# Mutating a nanobody against a Marinilabiliaceae DUF4783 domain-containing protein

The target, a DUF4783 domain-containing protein from Marinilabiliaceae: MNIQRSTSISGKIVVALFLMLSTAGHAQFPSAIVQATNAADADELSKYFNSKIELVLPEKTGVCSDAQAKLVLNEFFKKNPVTSFRVIHQGIRESSSFAIGKYQSGSTNYRFYFLTKNKDSKTYIHQLRIERQDD

The starting nanobody, numbered sequentially along its chain: EVQLLESGGGEVQPGGSLRLSCAASGFLSKNSVLSWYRQAPGKQREWVSVIFDEDYRAYAESVKGRFTISRDNAKNTLYLQMSSLRAEDTAVYYCARLIRSKDDSDKVSWGQGTLVTVKP

In silico complex, binder last:
């Protein structure tokens, strides 16, 4: 039977894999924004709002302060408790990006549209649109 | 299978204009999200513009004011009107469509691309 213990010291392979993944890694849509949305946590999500944010919901459209947008979004989450949320399409660039996510609340589906801009290596949400999807 | 076919690329001088088209197989519903991306040689593909509906469009900062995205749902066609073209706009331009499938698995479809060359 072969000696299997020499193959178990394959930490070099794991290290090489991590290094390749690190060098191939690029800016992704921030996981903190995805996690806050998946938790339906308007307080946490609002930490990423730009000071003026364009908010487009079925019941409200307009440019809001970050504090106003937080209140409106909290009401949306209360009326539409999250079942799941995931990003389904994105375009990531150094200065500005968009992401589209699927937000499920029971049997009702919504699309969340994020338009973000980067400033000083931080991502800020400039537009958030929520649109109900057909069954 | 959803097919997207870009056209309208070509060679142009700096400051010139081109209009790109993306013909989609099948019907474009209002829930279809349409976008343009581009990829220059040796660079990563980057988004250029996205249109959600007639009243909601977004542009990458580098093209804002020079490019206009539009859609004609009757013709199942997405457009990108490009003006004031610069050498850095040279790239293969791709259209993309986010569609909702009936089995709840949203998908993104990509075209094969059309080349835009802005000669110095």
């Amino acid at each position: 039977m072969n000696i299997q213990r020499s193959t178990s010291i394959s930490g070099k392979i794991v290290v090489a894999l991590f290094l390749m993944l690190s060098t191939a890694g690029h800016a992704q849509f921030p996981s903190a924004i995805v996690q806050a949305t998946n938790a339906a946590d308007a307080d946490e999500l609002s930490k990423y709002f730009n000071s003026k944010i364009e908010l487009v919901l079925p019941e409200k459209t307009g440019v809001c302060s970050d504090a106003q947008a937080k209140l409106v979004l909290n009401e949306f989450f209360k009326k539409n408790p999250v079942t799941s949320f995931r990003v389904i399409h994105q375009g990531i660039r150094e200065s500005s990006s968009f992401a589209i996510g699927k937000y499920q609340s029971g049997s009702t589906n919504y699309r969340f549209y994020f338009l973000t801009k980067n400033k000083d290596s931080k991502t800020y949400i400039h537009q958030l649109r929520i649109e109900r999807q057909d069954d | 299978e959803v097919q997207l076919l870009e056209s309208g690329g070509g060679e142009v001088q700096p400051g010139g204009s081109l209009r790109l088209s993306c013909a989609a197989s099948g019907f474009l519903s209002k829930n279809s999200v349409l976008s343009w991306y581009r990829q220059a040689p040796g660079k990563q593909r980057e988004w250029v513009s996205v249109i959600f509906d007639e009243d909601y469009r977004a542009y990458a900062e580098s093209v804002k004011g020079r490019f206009t995205i539009s859609r004609d749902n009757a013709k199942n066609t997405l457009y990108l009107q490009m003006s004031s073209l610069r050498a850095e706009d040279t790239a293969v331009y791709y259209c993309a469509r986010l569609i909702r499938s009936k089995d709840d698995s949203d998908k993104v479809s990509w075209g094969q691309g059309t080349l835009v060359t802005v000669k110095p």

All structures here are computed, and each change in binding reflects how a model rates the variant's predicted interface, with nothing measured.

## D104V

The binder's D104, in the CDR3 loop, forms a salt bridge with target K102 and a hydrogen bond with Q104. What happens when valine removes the charge?

The modelled interface holds level, and the starting design remains the template for further mutations. V104 makes no steady contact, but the backbone of binder D103 gains a hydrogen bond to target K102, which may compensate.

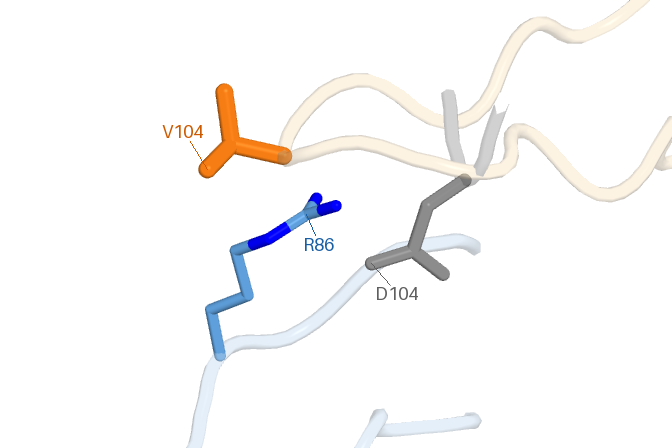
D104V near target R86, with the old binder laid onto the new pose (old side chain gray, new orange, target blue). Dashes in these pictures mark polar contacts in a single prediction; the discussion ignores those that don't recur across predictions.

## V108L

In CDR3, V108 rests against target H89. How does leucine, one carbon larger, fare there?

It scores below the template and is dropped. The model cannot place this variant confidently, so crowding near H89 is only a guess.

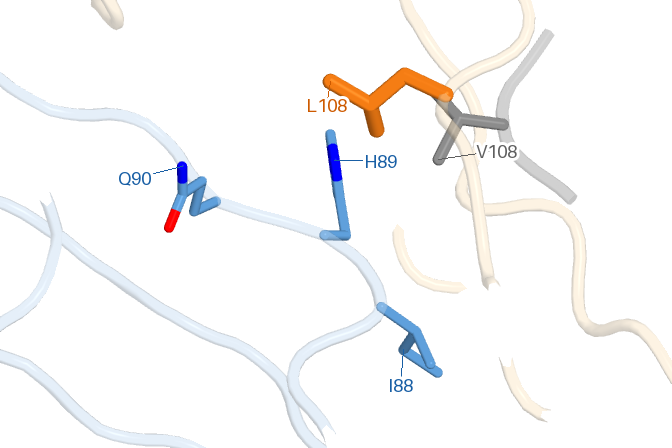
V108L laid onto the earlier pose, with target I88, H89 and Q90.

## R100W

CDR3's R100 lies against target Q133 and D134 and hydrogen-bonds to the D134 backbone. What does tryptophan do in its place?

The modelled interface improves, and this variant becomes the template. W100 contacts target I88, K102, N109, R111 and Q133. Binder S101 gains a backbone hydrogen bond to target K102, while binder D104 and D106 form salt bridges with target R86. A broad, neutral ring probably suits this partly greasy, positively charged patch better than another positive charge.

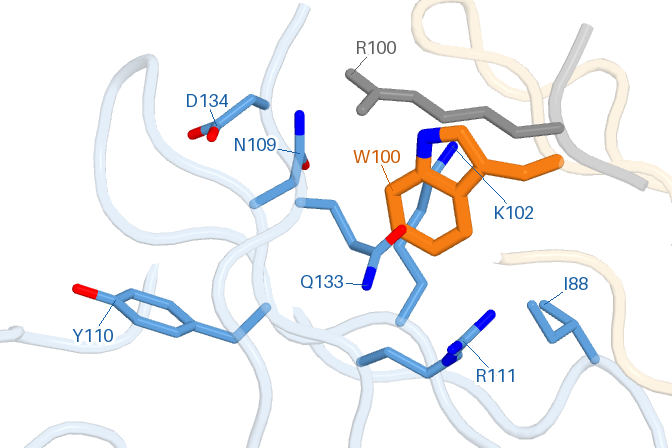
R100W with target I88, K102, N109, R111, Q133 and D134.

## L98D

The binder's L98, also in CDR3, nestles against target I88, H89 and I100. What follows from substituting aspartate?

The variant falls far behind in the prediction, with no reliable pose, so leucine stays. Burying a charge against two isoleucines is the likely cost.

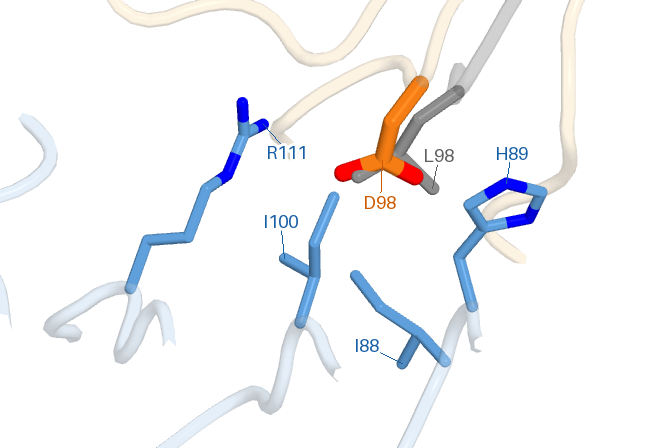
L98D with target I88, H89, I100 and R111.

## D106W

In CDR3, D106 forms salt bridges with target R86 and K102 and leans on I88. How does a large aromatic side chain compare?

It is expected to hurt badly and is discarded. No convincing complex emerges, perhaps because of the lost charge pairing, the added bulk, or both.

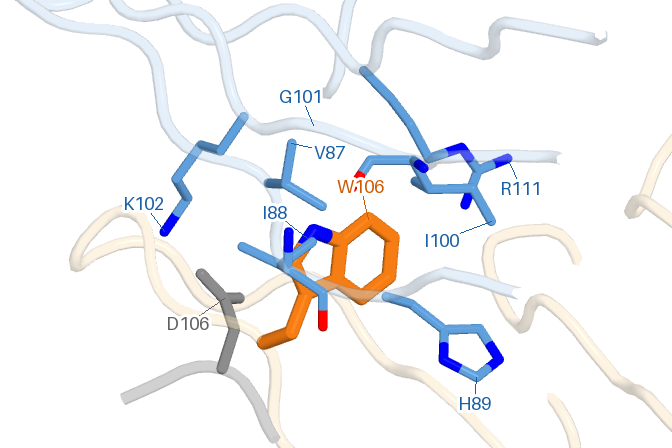
D106W laid onto the earlier pose, with target I88, H89, I100, K102 and R111.

## W100Y

Binder W100 spans target I88, K102, N109, R111 and Q133. What changes with tyrosine?

The prediction hardly moves, and the template keeps tryptophan. Y100 touches just I88 and Q133, but binder Y37 gains a hydrogen bond to target H89 and binder D106 settles against target K102, possibly making up the difference.

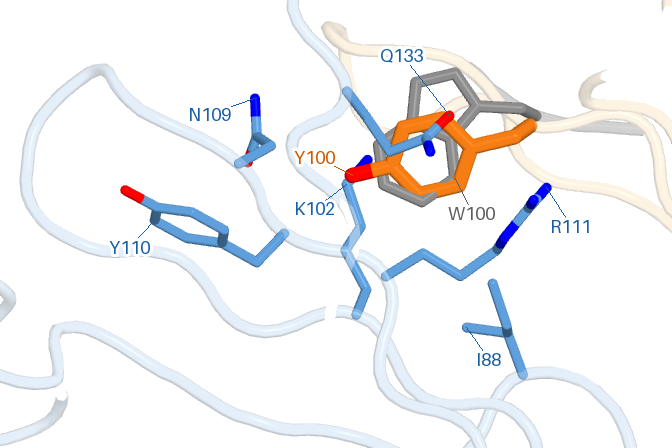
W100Y with target I88, K102, N109, R111 and Q133.

## D106L

Leucine is branched like aspartate but uncharged. What if it replaces binder D106, which pairs with target R86 and K102 beside I88?

The modelled interface deteriorates sharply, the pose is uncertain, and D106 stays. Since hydrophobic residues of two different sizes both fall far behind, the lost salt bridges look a likelier cause than bulk alone.

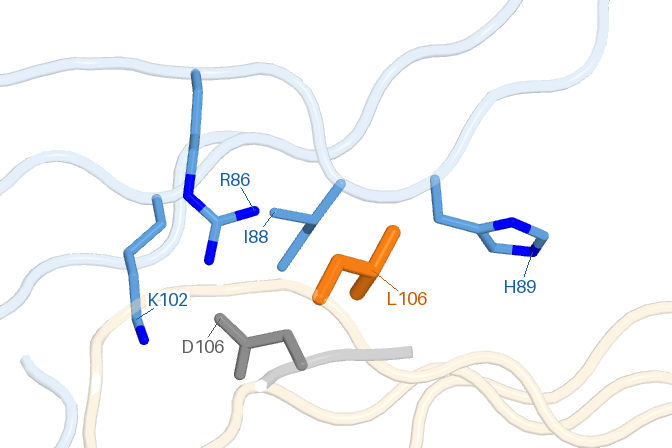
D106L laid onto the earlier pose, with target R86, I88, H89 and K102.

## Y56T

Over in CDR2, Y56 lies against target Y113, Q127 and R129, hydrogen-bonding to Q127. How does the smaller threonine do?

It ties with the template, which is retained. T56 touches and hydrogen-bonds to R129, suggesting that a short polar side chain can stand in for the ring.

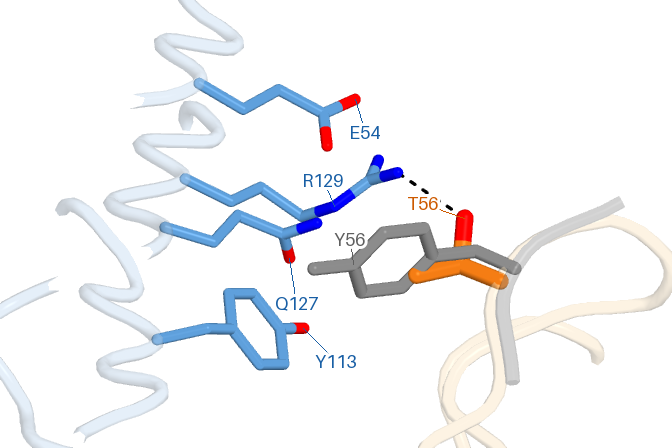
Y56T with target E54, Y113, Q127 and R129.

## W100F

What does phenylalanine make of the patch that binder W100 covers, target I88, K102, N109, R111 and Q133?

It scores about the same, so tryptophan remains. F100 meets target I88, I100, G101, K102 and R111, while binder Y37 and W110 gain contacts with target H89. In this template, the aromatic rings appear interchangeable.

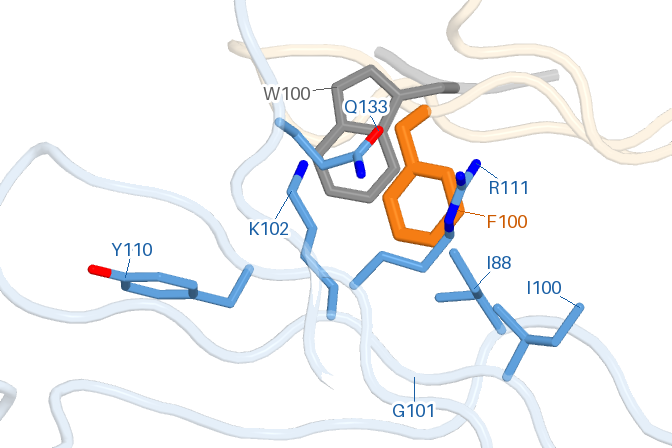
W100F with target I88, I100, G101, K102, R111 and Q133.

## V50Y

CDR2's V50 sits against target F98. What comes of offering that ring a tyrosine?

The variant scores far below the template and is set aside. The model finds no dependable arrangement, plausibly because the space beside F98 is too small for tyrosine.

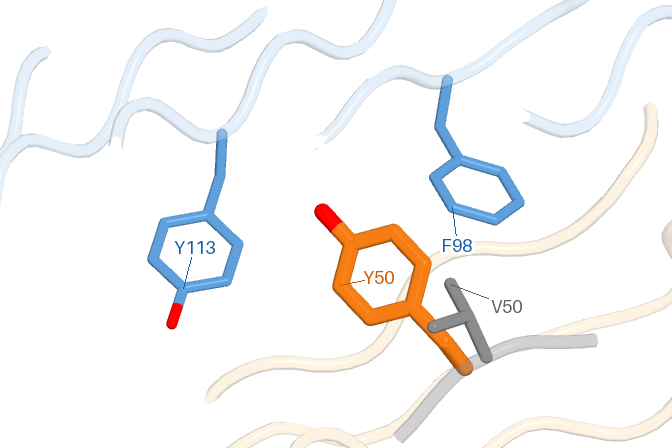
V50Y with target F98 and Y113.

## S35W

In CDR1, S35 hydrogen-bonds to target H89. How does the interface respond to a much larger tryptophan?

The prediction is essentially unchanged, and serine is kept. W35 contacts target H89, F98 and I100, but binder L98, V50 and V33 lose their respective contacts with those residues. The ring seems to take over surface that was already covered.

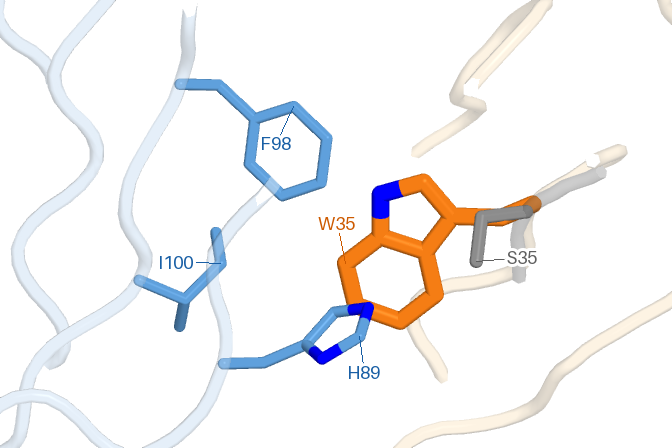
S35W with target H89, F98 and I100.

## W100K

Lysine is long, flexible and positive. What happens when it replaces binder W100 against target I88, K102, N109, R111 and Q133?

This mutation is expected to hurt and is not adopted. K100 only grazes target R111, Q133 and D134, and binder S101 loses its hydrogen bond to target K102. Like the original arginine, lysine probably suits this positive neighbourhood less well than a ring.

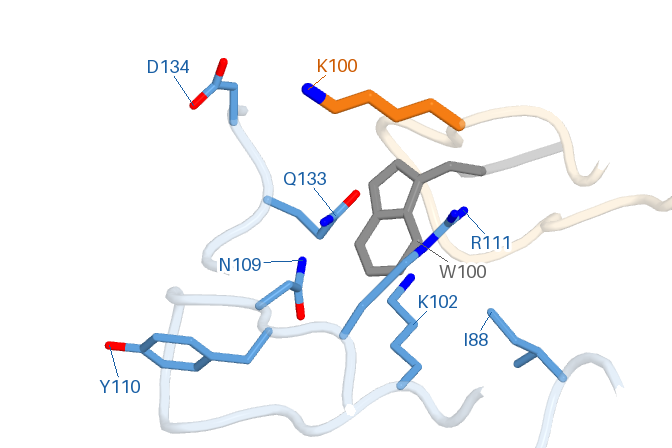
W100K with target I88, K102, R111, Q133 and D134.

## D53E

CDR2's D53 has no stable target partner in the current template. What does lengthening it by one methylene group do?

Glutamate comes out ahead in the prediction and joins R100W in the template. E53 forms a salt bridge with target R111. The extra reach apparently outweighs any repulsion from nearby target E131.

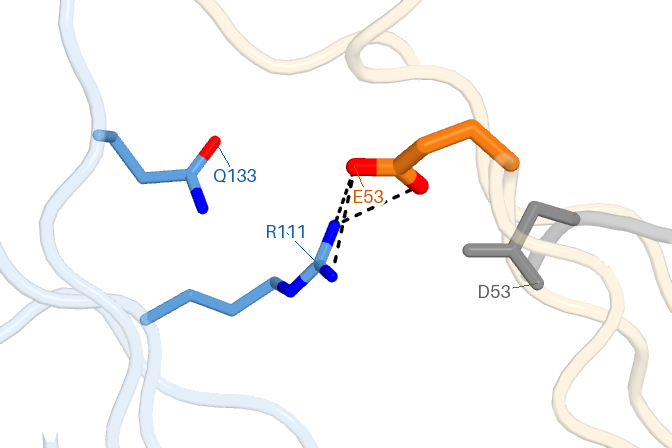
D53E with target R111 and Q133, the old binder laid onto the new pose.

## D103S

CDR3's D103 likewise makes no lasting contact with the target. Does changing it to serine matter?

The modelled interface deteriorates, so aspartate stays. S103 gains a backbone hydrogen bond to target K102, while binder F52 and Y56 lose contact with target R111 and Y113, respectively. The local contacts do not explain the decline.

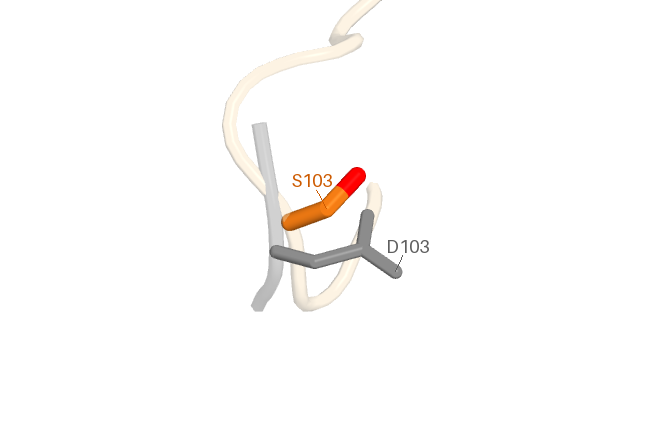
D103S, with no target residue close enough to draw.

## A58S

In CDR2, A58 just brushes target Y113. What is the effect of adding a hydroxyl group?

The variant scores level with the template and is not carried forward. S58 hydrogen-bonds to Y113, but that bond may only repay the cost of taking the hydroxyl out of water.

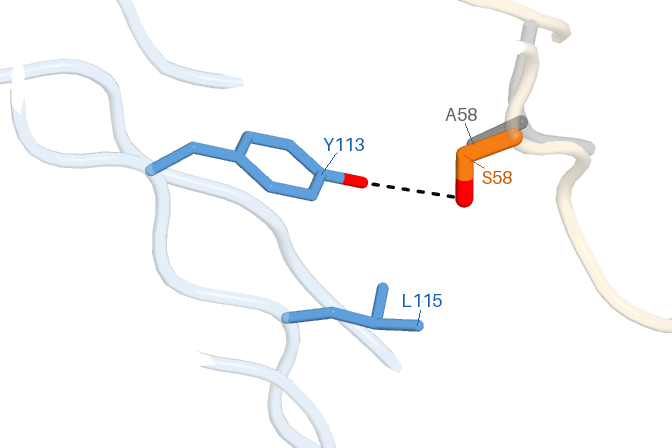
A58S with target Y113 and L115.

## F52L

CDR2's F52 presses against target I100, R111 and Y113. How does leucine compare?

It scores above phenylalanine and enters the template. L52 itself touches only Y113, but binder N31 gains a backbone hydrogen bond to target R111, and binder V33 now meets that arginine too. The smaller side chain may let CDR1 settle closer.

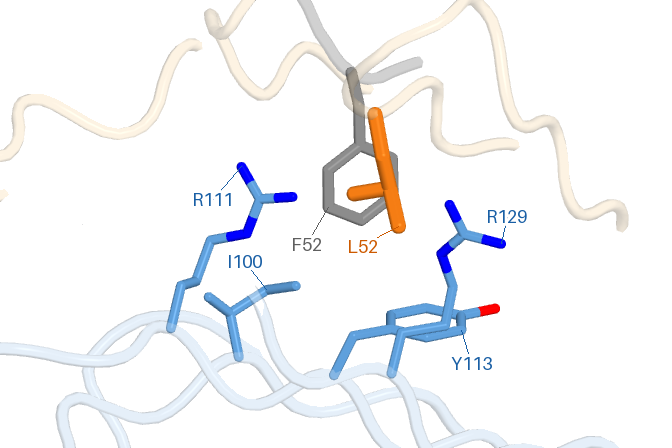
F52L with target I100, R111, Y113 and R129.

## W100F with E53 and L52 in place

Binder W100 still covers target I88, K102, N109, R111 and Q133. What does phenylalanine do in the updated template?

This time it comes out far behind in the prediction, and tryptophan stays. F100 keeps I88, R111 and Q133, adding a backbone hydrogen bond to Q133, but loses K102 and N109. Tyrosine lost those earlier without penalty, so contacts alone do not explain the drop. Tolerance here seems to depend on the CDR2 mutations.

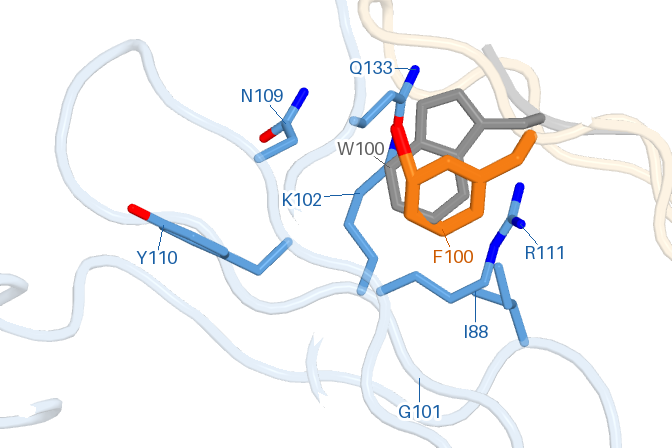
W100F with target I88, K102, N109, R111 and Q133.

## R100W+D53E+F52L

The best design carries R100W+D53E+F52L. It scores far above the starting nanobody, and its predicted interface is moderately confident.

Its sequence: EVQLLESGGGEVQPGGSLRLSCAASGFLSKNSVLSWYRQAPGKQREWVSVILEEDYRAYAESVKGRFTISRDNAKNTLYLQMSSLRAEDTAVYYCARLIWSKDDSDKVSWGQGTLVTVKP

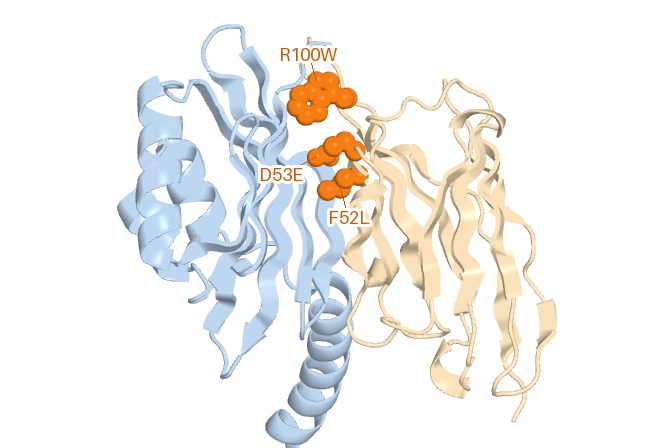
The whole final complex, with the target pale blue, the binder pale orange and the mutated side chains as orange spheres.

## What this target wants from a binder

In CDR3, the predictions favor tryptophan at 100, hydrophobic L98 against target I88 and I100, compact V108 beside target H89, and acidic D106 facing target R86 and K102. They also prefer aspartate to serine at binder position 103, for unclear reasons.

In CDR2, they favor a small hydrophobic residue at 50 against target F98, leucine at 52 against target Y113, and glutamate at 53 to reach target R111. Binder positions 35, 56, 58 and 104 each tolerate the one substitution tried, without gain.

The binder's framework also carries much of the modelled interface, though it is untested by mutation. Its Y37 and W47 lie along the target's strands around G91 and F98, and its E46 and E61 pair with target R93 and K117, respectively.

The predictions argue against giving the binder an acid at 98, a positive charge at 100, a hydrophobic residue at 106, or extra bulk at 50 or 108. Once L52 and E53 are present, they also disfavor shrinking W100 to phenylalanine.